Interviewer: What is the target, and where does the binder sit?

Designer: It is a Nif11 domain-containing protein from Cyanophyceae. An antibody Fv is modelled against its glutamate-bearing helices and long C-terminal loop. Every structure and binding effect here, however plausible, is computed rather than measured.

Interviewer: The target sequence is: MAKQNAAQLLKAVKENQALKQRLKATENPEAFIKIAKESGYDFTQEELETEINKLSEEDLAAIINPGWGPRKHIHPR

The starting antibody is: VH: QVQLQESGAGLVKPSETLSLTCGVAGGSSTLYPRSWIRQPPGKGLEWIGEIRLRPYTFYNPSLKSRVTISVDTSKSQFSLKLSSVTAADTAVYYCARAGTDEGLEHYFAYWGQGTLVTVSS VL: DIQMTQSPSILSASVGDRVTITCRASQSISNYLAWYQQKPGKAPTLVIYDASNLLSGVPSRFSGTESGTEFTLTISSLQPDDFATYYCQQAYDLHLTFGQGTKLEIK

The predicted pose of the binder on its target:
Amino acid sequence: MAKQNAAQLLKAVKENQALKQRLKATENPEAFIKIAKESGYDFTQEELETEINKLSEEDLAAIINPGWGPRKHIHPR
Amino acid sequence: QVQLQESGAGLVKPSETLSLTCGVAGGSSTLYPRSWIRQPPGKGLEWIGEIRLRPYTFYNPSLKSRVTISVDTSKSQFSLKLSSVTAADTAVYYCARAGTDEGLEHYFAYWGQGTLVTVSS
Amino acid sequence: DIQMTQSPSILSASVGDRVTITCRASQSISNYLAWYQQKPGKAPTLVIYDASNLLSGVPSRFSGTESGTEFTLTISSLQPDDFATYYCQQAYDLHLTFGQGTKLEIK
């Protein structure tokens, strides 16, 4: 099965709420990329950065939040 | 290997705006928390503020009215502007980035070498 | 605002000594605490994260512990390279704060 890229992932999350929720729960780029790969999307950190930098703030917030967003409190140990 | 480098004017007149840019090489310039931290000569470290993924910025409340941190999405850079400076703003200014591994994203694993900015007539 | 108070402000010690530096948070911060080392004219470097984890490449003579809101950096056998200023930093709140620093000097 052909691998899909970062742009395809960012489009797909608009229509796939389960994948969106998994990605939004990540707290760093490495975890995001790992979950994307498990879902059939293979890309480097540099490739992800390139695609994210093309998004408006509104589109970015709709796709990749709040996993890398503001931190108000910490997780219990 | 991630490398950070501060640049900008080393001398700023009182009441003017301090402006610095941090260039990021060897790693992501946008995906990880990026901060400005300053240190007055002979004194401790003071966190100025931080930017994460756009538009999320966070500022030290004591500086918030005078601080803007921004990114240049086309140039692996982020910037600091501090308006209405006084002699109290004389310090070494550092840019810093969070670490890559889980757990390190809360802490500054990468620092620039620092640049002294003097506020003087 | 979470205040971090370090003690002592200055610590004089000899090579080979066991030293401890304490950082106390004004409220609970879980284990979200780092220790940095800074030598004159240089940027700080991360030594310990999450209260007790050594960053890769940091000598094993460094260790960190926590008890409630009190955090301790210990150097078990002080070496010449360890004379520096040490800062703690909490990462519990979005407003990150540092302790005021502890200068570790040759006795």

Numbering runs sequentially along each chain, not by an antibody scheme. The first step pairs heavy S28R and H106W. Ser28 hydrogen-bonds to target Glu49, and His106 grazes target Arg71. Is the variant a stronger or weaker binder than the start?

Designer: Weaker, by prediction. No reliable pose emerges, so new contacts are unknown. Both side chains grow and may crowd the interface, but their effects can't be separated. The start remains the working design, which only an improvement replaces.

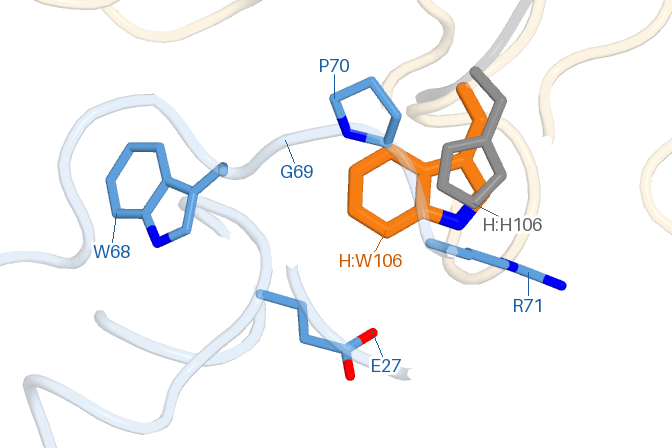
Heavy H106W near target Trp68, Pro70 and Arg71, with the old side chain gray, the new one orange and target residues blue. In every panel, a dashed line is a polar contact in that particular model; the discussion ignores those that don't recur across predictions.

Interviewer: Heavy Leu31 rests against target Pro29, Gln45, Glu49 and Trp68. Tell me if L31I compromises binding.

Designer: Yes, predicted binding is compromised, and the pose is too uncertain to read. Isoleucine branches nearer the backbone, which may be awkward in this version of the antibody.

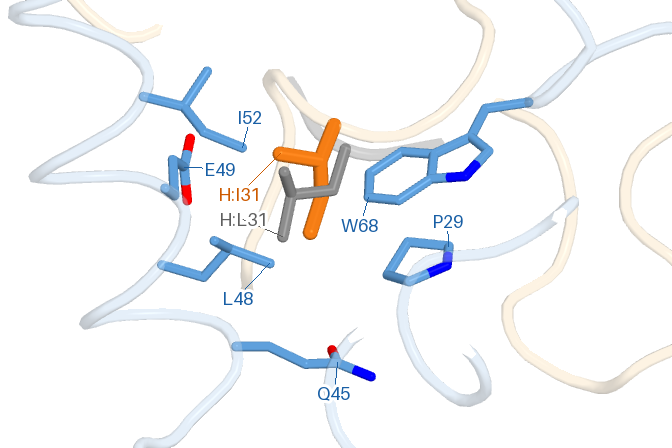
Heavy L31I among target Pro29, Gln45, Glu49 and Trp68.

Interviewer: Next come heavy S28G and Y32R with light L94P. Ser28 bonds to target Glu49, Tyr32 touches target Pro29 and hydrogen-bonds to Glu30 and Gln45, and Leu94 meets target Arg71. What do these do to affinity?

Designer: They lower predicted affinity, leaving no trustworthy pose. Losing the serine and tyrosine hydrogen bonds could matter, as could altered loop flexibility.

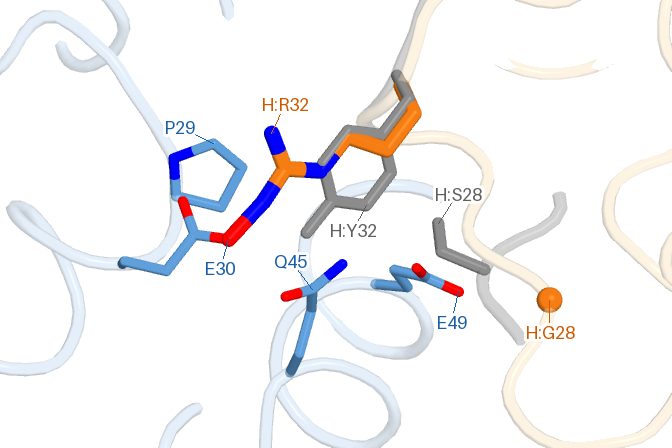
Heavy Y32R and S28G with target Pro29, Glu30, Gln45 and Glu49.

Interviewer: Light Ser30 just brushes target His75. Would S30W be preferred over the working design?

Designer: No; neither is predicted to bind better. Tryptophan lies against target Arg77, and heavy Arg52 gains a backbone bond to target Gly67. However, heavy Asp101 nears target Glu30, and repulsion may offset those gains. Serine stays.

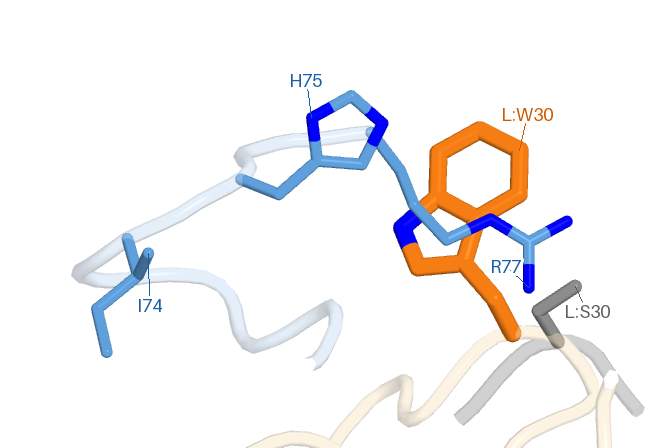
Light S30W beside target Ile74, His75 and Arg77.

Interviewer: Take heavy D101G with light H95P. Asp101 skims target Glu30, while His95 has no lasting contact. Stronger or weaker?

Designer: Stronger in the model, so both enter the working design. The Gly101 backbone hydrogen-bonds to target Glu30, heavy Arg52 meets target Gly69, and Pro95 makes no steady contact. Removing an acid beside an acid plausibly helps, though proline might contribute by shaping its loop.

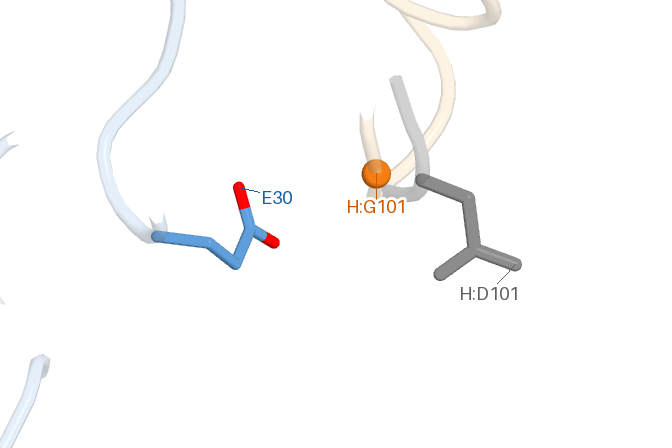
Heavy D101G next to target Glu30.

Interviewer: Heavy Gly27 has no stable contact; heavy Tyr32 still engages target Pro29, Glu30 and Gln45. Tell me if G27R plus Y32L compromises binding.

Designer: Yes, binding is expected to suffer, and no dependable pose results. Leucine cannot make tyrosine's side-chain hydrogen bonds, but the added arginine may share the blame.

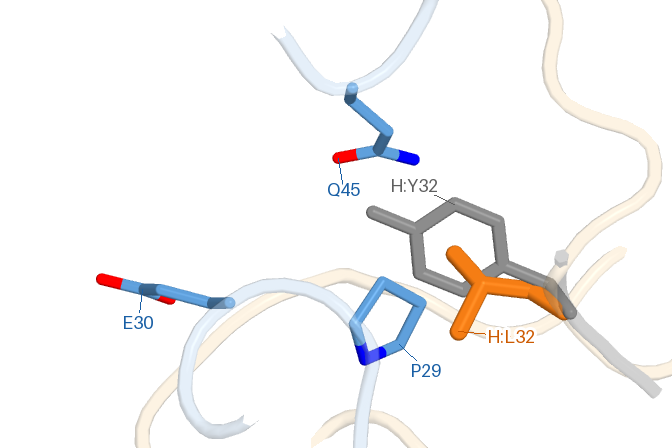
Heavy Y32L with target Pro29, Glu30 and Gln45.

Interviewer: Light Ser30 now lacks a steady target contact. What does S30I do to affinity?

Designer: Nothing meaningful; computed affinity holds steady. Isoleucine finds no partner either, suggesting a peripheral position, and it isn't kept.

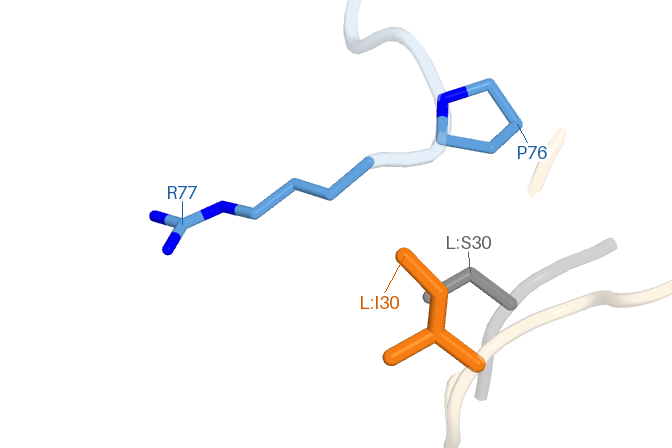
Light S30I with target Pro76 and Arg77.

Interviewer: Heavy L31I returns on the current working design, where leucine still touches target Pro29, Gln45, Glu49 and Trp68. Would it be preferred?

Designer: No; the two are predicted to bind about equally, so leucine stays. Isoleucine keeps the same partners, and heavy Thr30 gains a hydrogen bond to target Asn53. Given its earlier cost, this mutation's effect apparently depends on the surrounding sequence.

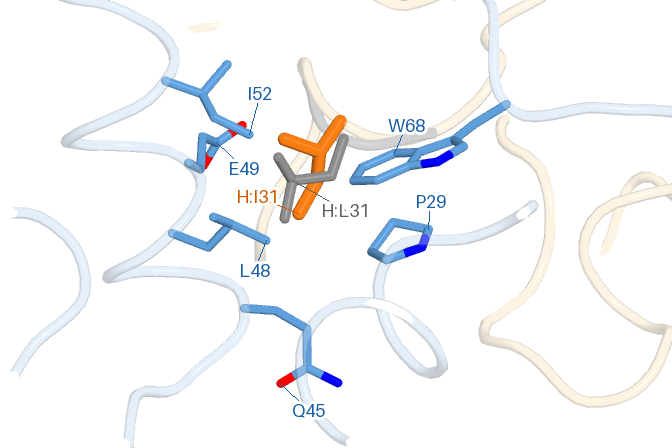
Heavy L31I amid target Pro29, Gln45, Glu49 and Trp68.

Interviewer: Light Tyr32 has no persistent target contact. Is light Y32L a stronger or weaker binder?

Designer: Stronger, as modelled, and it is carried forward. Leucine has no persistent contact either, so the explanation isn't direct. Heavy Arg52 gains target Gly67 and heavy Glu105 gains target Gly69; perhaps the smaller residue lets neighbouring loops settle differently.

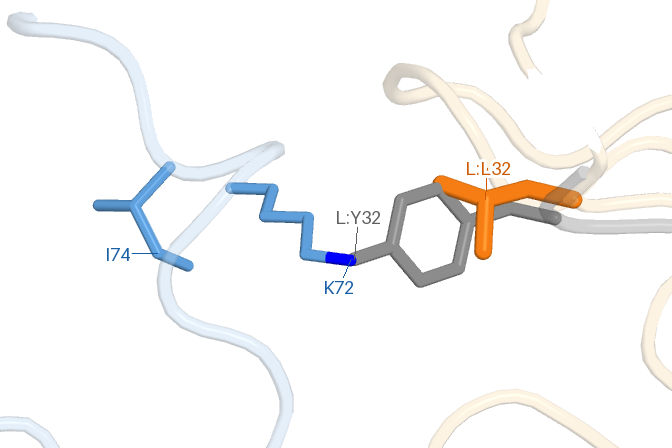
Light Y32L with target Lys72 and Ile74.

Interviewer: Heavy Arg52 lies along target Gly67, Gly69 and Pro70, bonds to Pro70's backbone, and sits near the similarly charged Arg71. Tell me if R52M compromises binding.

Designer: Yes, the prediction is weaker binding. Methionine retains only Gly69, and heavy Pro33 loses target Trp68, despite some new packing elsewhere. Arginine's reach and hydrogen bond seem to outweigh the nearby positive charge.

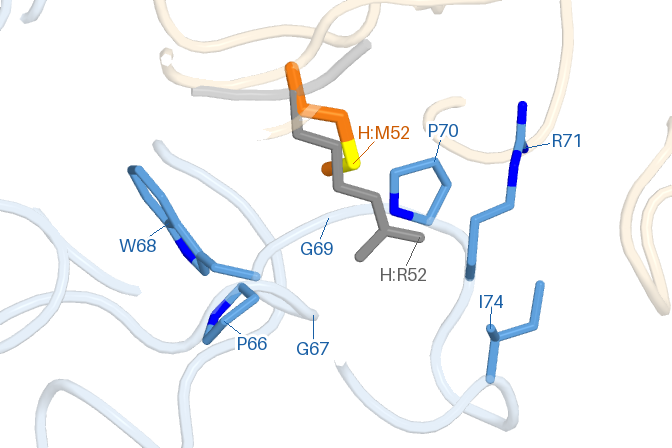
Heavy R52M along target Gly67, Gly69, Pro70 and Arg71.

Interviewer: Heavy Glu105 touches target Gly69 and Pro70, close to Glu27. What does E105I do to affinity?

Designer: It raises predicted affinity and joins the working design. Isoleucine nestles against target Asn28, Trp68 and Gly69, while heavy Arg52 is no longer close to target Arg71. The likely benefit is trading acid-to-acid repulsion for nonpolar contact with tryptophan.

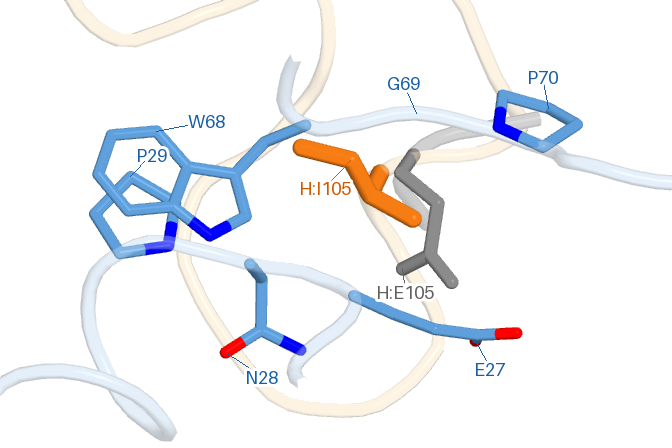
Heavy E105I among target Glu27, Asn28, Trp68 and Gly69.

Interviewer: This step combines heavy R52K, L53H and T100I. On the target, Arg52 holds Gly67, Gly69 and Pro70; Leu53 contacts Ile52, Leu60, Ile64 and Trp68; Thr100 grazes Glu30. Would the variant be preferred?

Designer: No, the working design is predicted to bind far better. Lysine bonds to the target backbone at Pro66 and Trp68, near Arg71. Histidine keeps target Ile64 and bonds to Asn65's backbone, and isoleucine meets target Glu30. Heavy Tyr56 loses target Ile64 and Asn65. The new bonds probably cannot repay the lost hydrophobic packing, though no mutation is isolated.

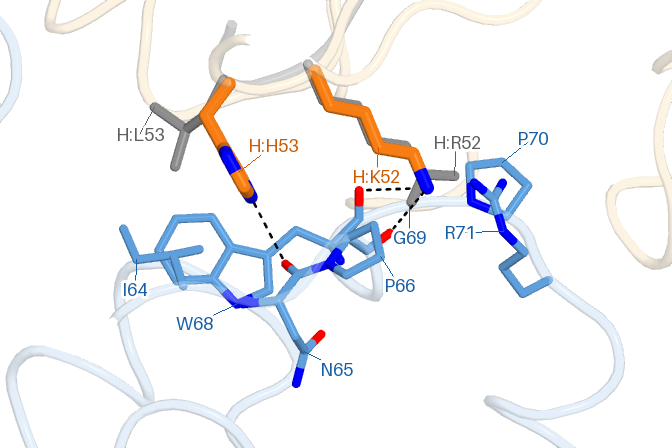
Heavy R52K and L53H with target Ile64, Asn65, Pro66 and Trp68.

Interviewer: Now heavy R52Q with F58Y. Arg52 has those same partners, and Phe58 sits against target Pro66, Ile74, His75 and Pro76. Stronger or weaker?

Designer: Weaker, computationally. Glutamine keeps only target Gly67, and tyrosine has no stable contact. A new salt bridge from heavy Glu50 to target Arg71 apparently fails to compensate. Either mutation could loosen the hold on the loop.

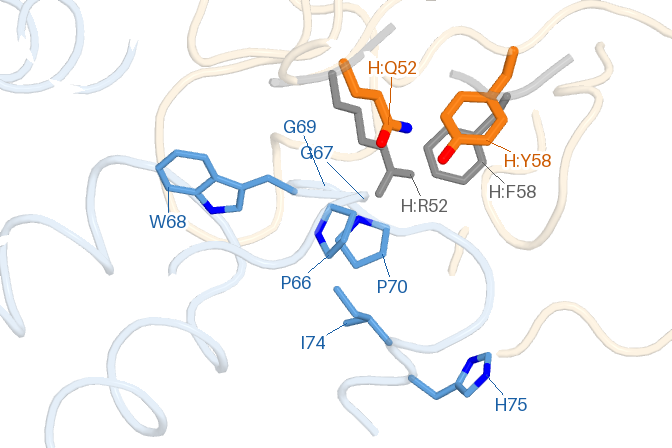
Heavy R52Q and F58Y near target Pro66, Gly67, Pro70 and Ile74.

Interviewer: Heavy Gly27 brushes target Gln45, and heavy Pro33 leans on target Trp68. Tell me if G27S with P33L compromises binding.

Designer: Yes, modelled binding is compromised. Serine has no regular partner, leucine only skims target Trp68, Gly69 and Pro70, and heavy Ser28 loses packing against target Glu49. Proline's rigidity may organize this loop, but the pair doesn't establish that.

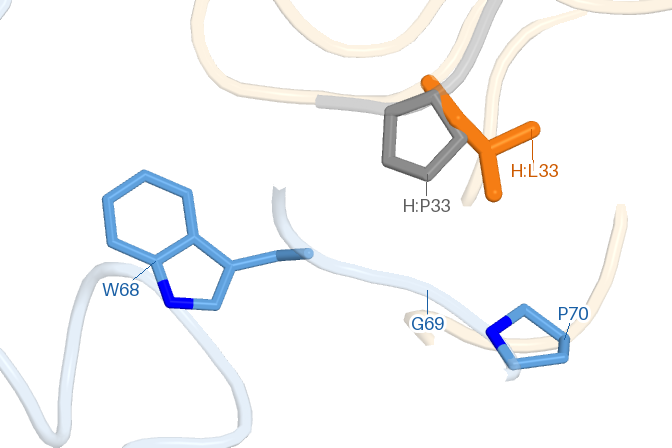
Heavy P33L beside target Trp68, Gly69 and Pro70.

Interviewer: Heavy G27S also comes with heavy P55H and H106N. Gly27 brushes target Gln45, Pro55 touches target Glu57, and His106 touches target Pro70. What happens to affinity?

Designer: It is predicted to rise, and all three are kept. Serine lacks a steady contact, while His55 and Asn106 keep their predecessors' partners. Heavy Leu31, Arg52 and Leu53 gain target Leu48, Trp68 and Gly67 respectively, though other contacts disappear. The interface may fit better overall, but the contacts single out no cause.

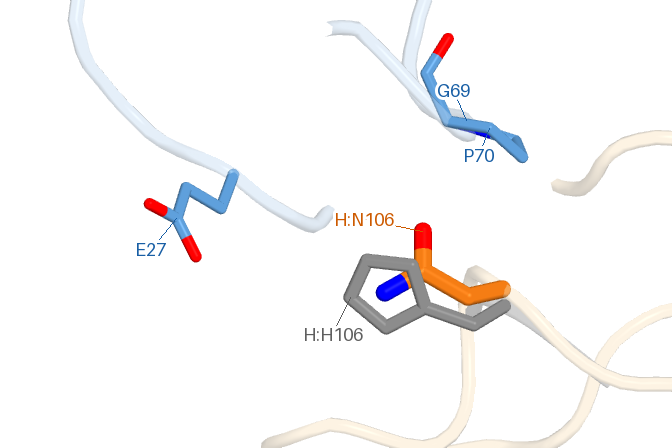
Heavy H106N with target Glu27, Gly69 and Pro70.

Interviewer: Consider heavy L31V with R52Q. Leu31 contacts target Pro29, Gln45, Leu48, Glu49 and Trp68; Arg52 spans target Gly67 through Pro70. Would this variant be preferred?

Designer: No, the working design is expected to bind far better. Valine misses target Leu48. Glutamine bonds to target Trp68's backbone but gives up Gly69 and Pro70, and heavy Pro33 loses Trp68. Both replacements may simply be too short.

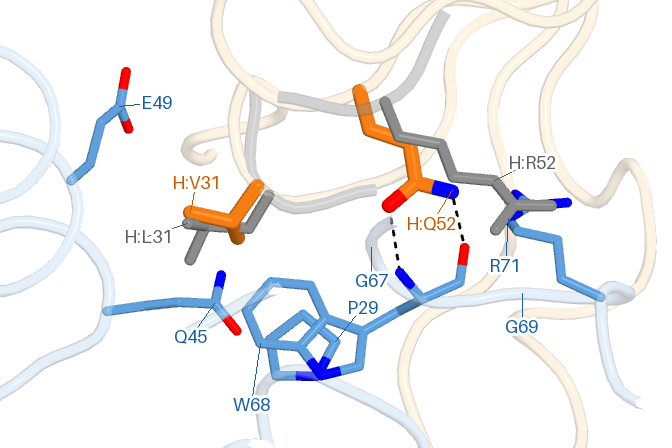
Heavy L31V and R52Q among target Pro29, Glu49, Gly67 and Trp68.

Interviewer: Heavy Tyr56 bonds to target Ile64's backbone and lies against Asn65 and Pro66; heavy Asn106 touches target Pro70. Is Y56Q with N106V stronger or weaker?

Designer: Far weaker, by prediction. Valine keeps Pro70, but glutamine holds nothing steadily. Heavy His55 loses target Glu57, and heavy Thr57 loses its backbone bond to target Arg77. Removing the aromatic ring is a likely cause, though valine may contribute.

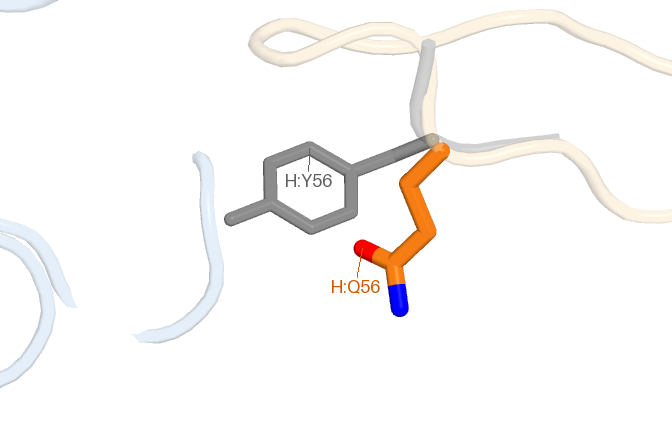
Heavy Y56Q, with the old binder laid onto the new pose and no target residue close enough to draw.

Interviewer: Which design ranks best overall?

Designer: The one carrying heavy G27S, P55H, D101G, E105I and H106N with light Y32L and H95P. It is predicted to bind far better than the start, with a confidently modelled interface.

Its sequence is: VH: QVQLQESGAGLVKPSETLSLTCGVAGSSSTLYPRSWIRQPPGKGLEWIGEIRLRHYTFYNPSLKSRVTISVDTSKSQFSLKLSSVTAADTAVYYCARAGTGEGLINYFAYWGQGTLVTVSS VL: DIQMTQSPSILSASVGDRVTITCRASQSISNLLAWYQQKPGKAPTLVIYDASNLLSGVPSRFSGTESGTEFTLTISSLQPDDFATYYCQQAYDLPLTFGQGTKLEIK

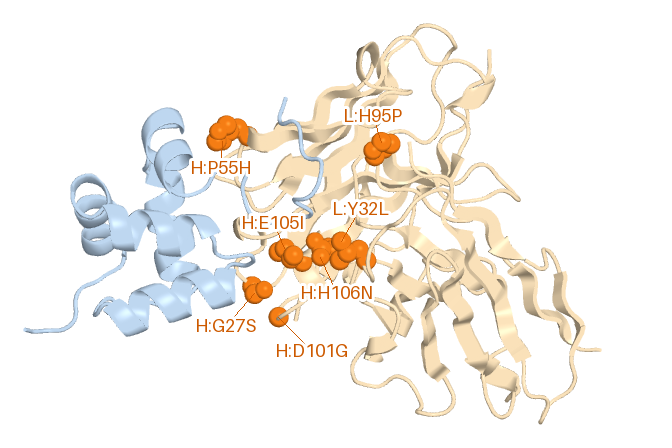
The whole final complex, target pale blue and binder pale orange, with side chains that differ from the start as orange spheres.

Interviewer: What does this target want from a binder?

Designer: The predictions favor an interface carried mainly by the heavy chain. Against the helices, they favor small hydrogen-bonding residues at heavy 28 and 30 near target Glu49, leucine at heavy 31, and tyrosine at heavy 32 for target Glu30 and Gln45. Around target Trp68, they favor nonpolar side chains: heavy Leu31, Pro33, Leu53 and Ile105. Along the target's loop, they favor heavy Arg52's long reach to the backbone, with aromatic rings at heavy 56 and 58. Several of these preferences rest on combined mutations; those for Arg52 and Ile105 have single-mutation support.

On the light chain, position 30 seems tolerant, and leucine is favored over tyrosine at 32. The predictions argue against acids facing target Glu27 or Glu30, shortening heavy Arg52, and trading hydrophobic or aromatic packing for polar side chains.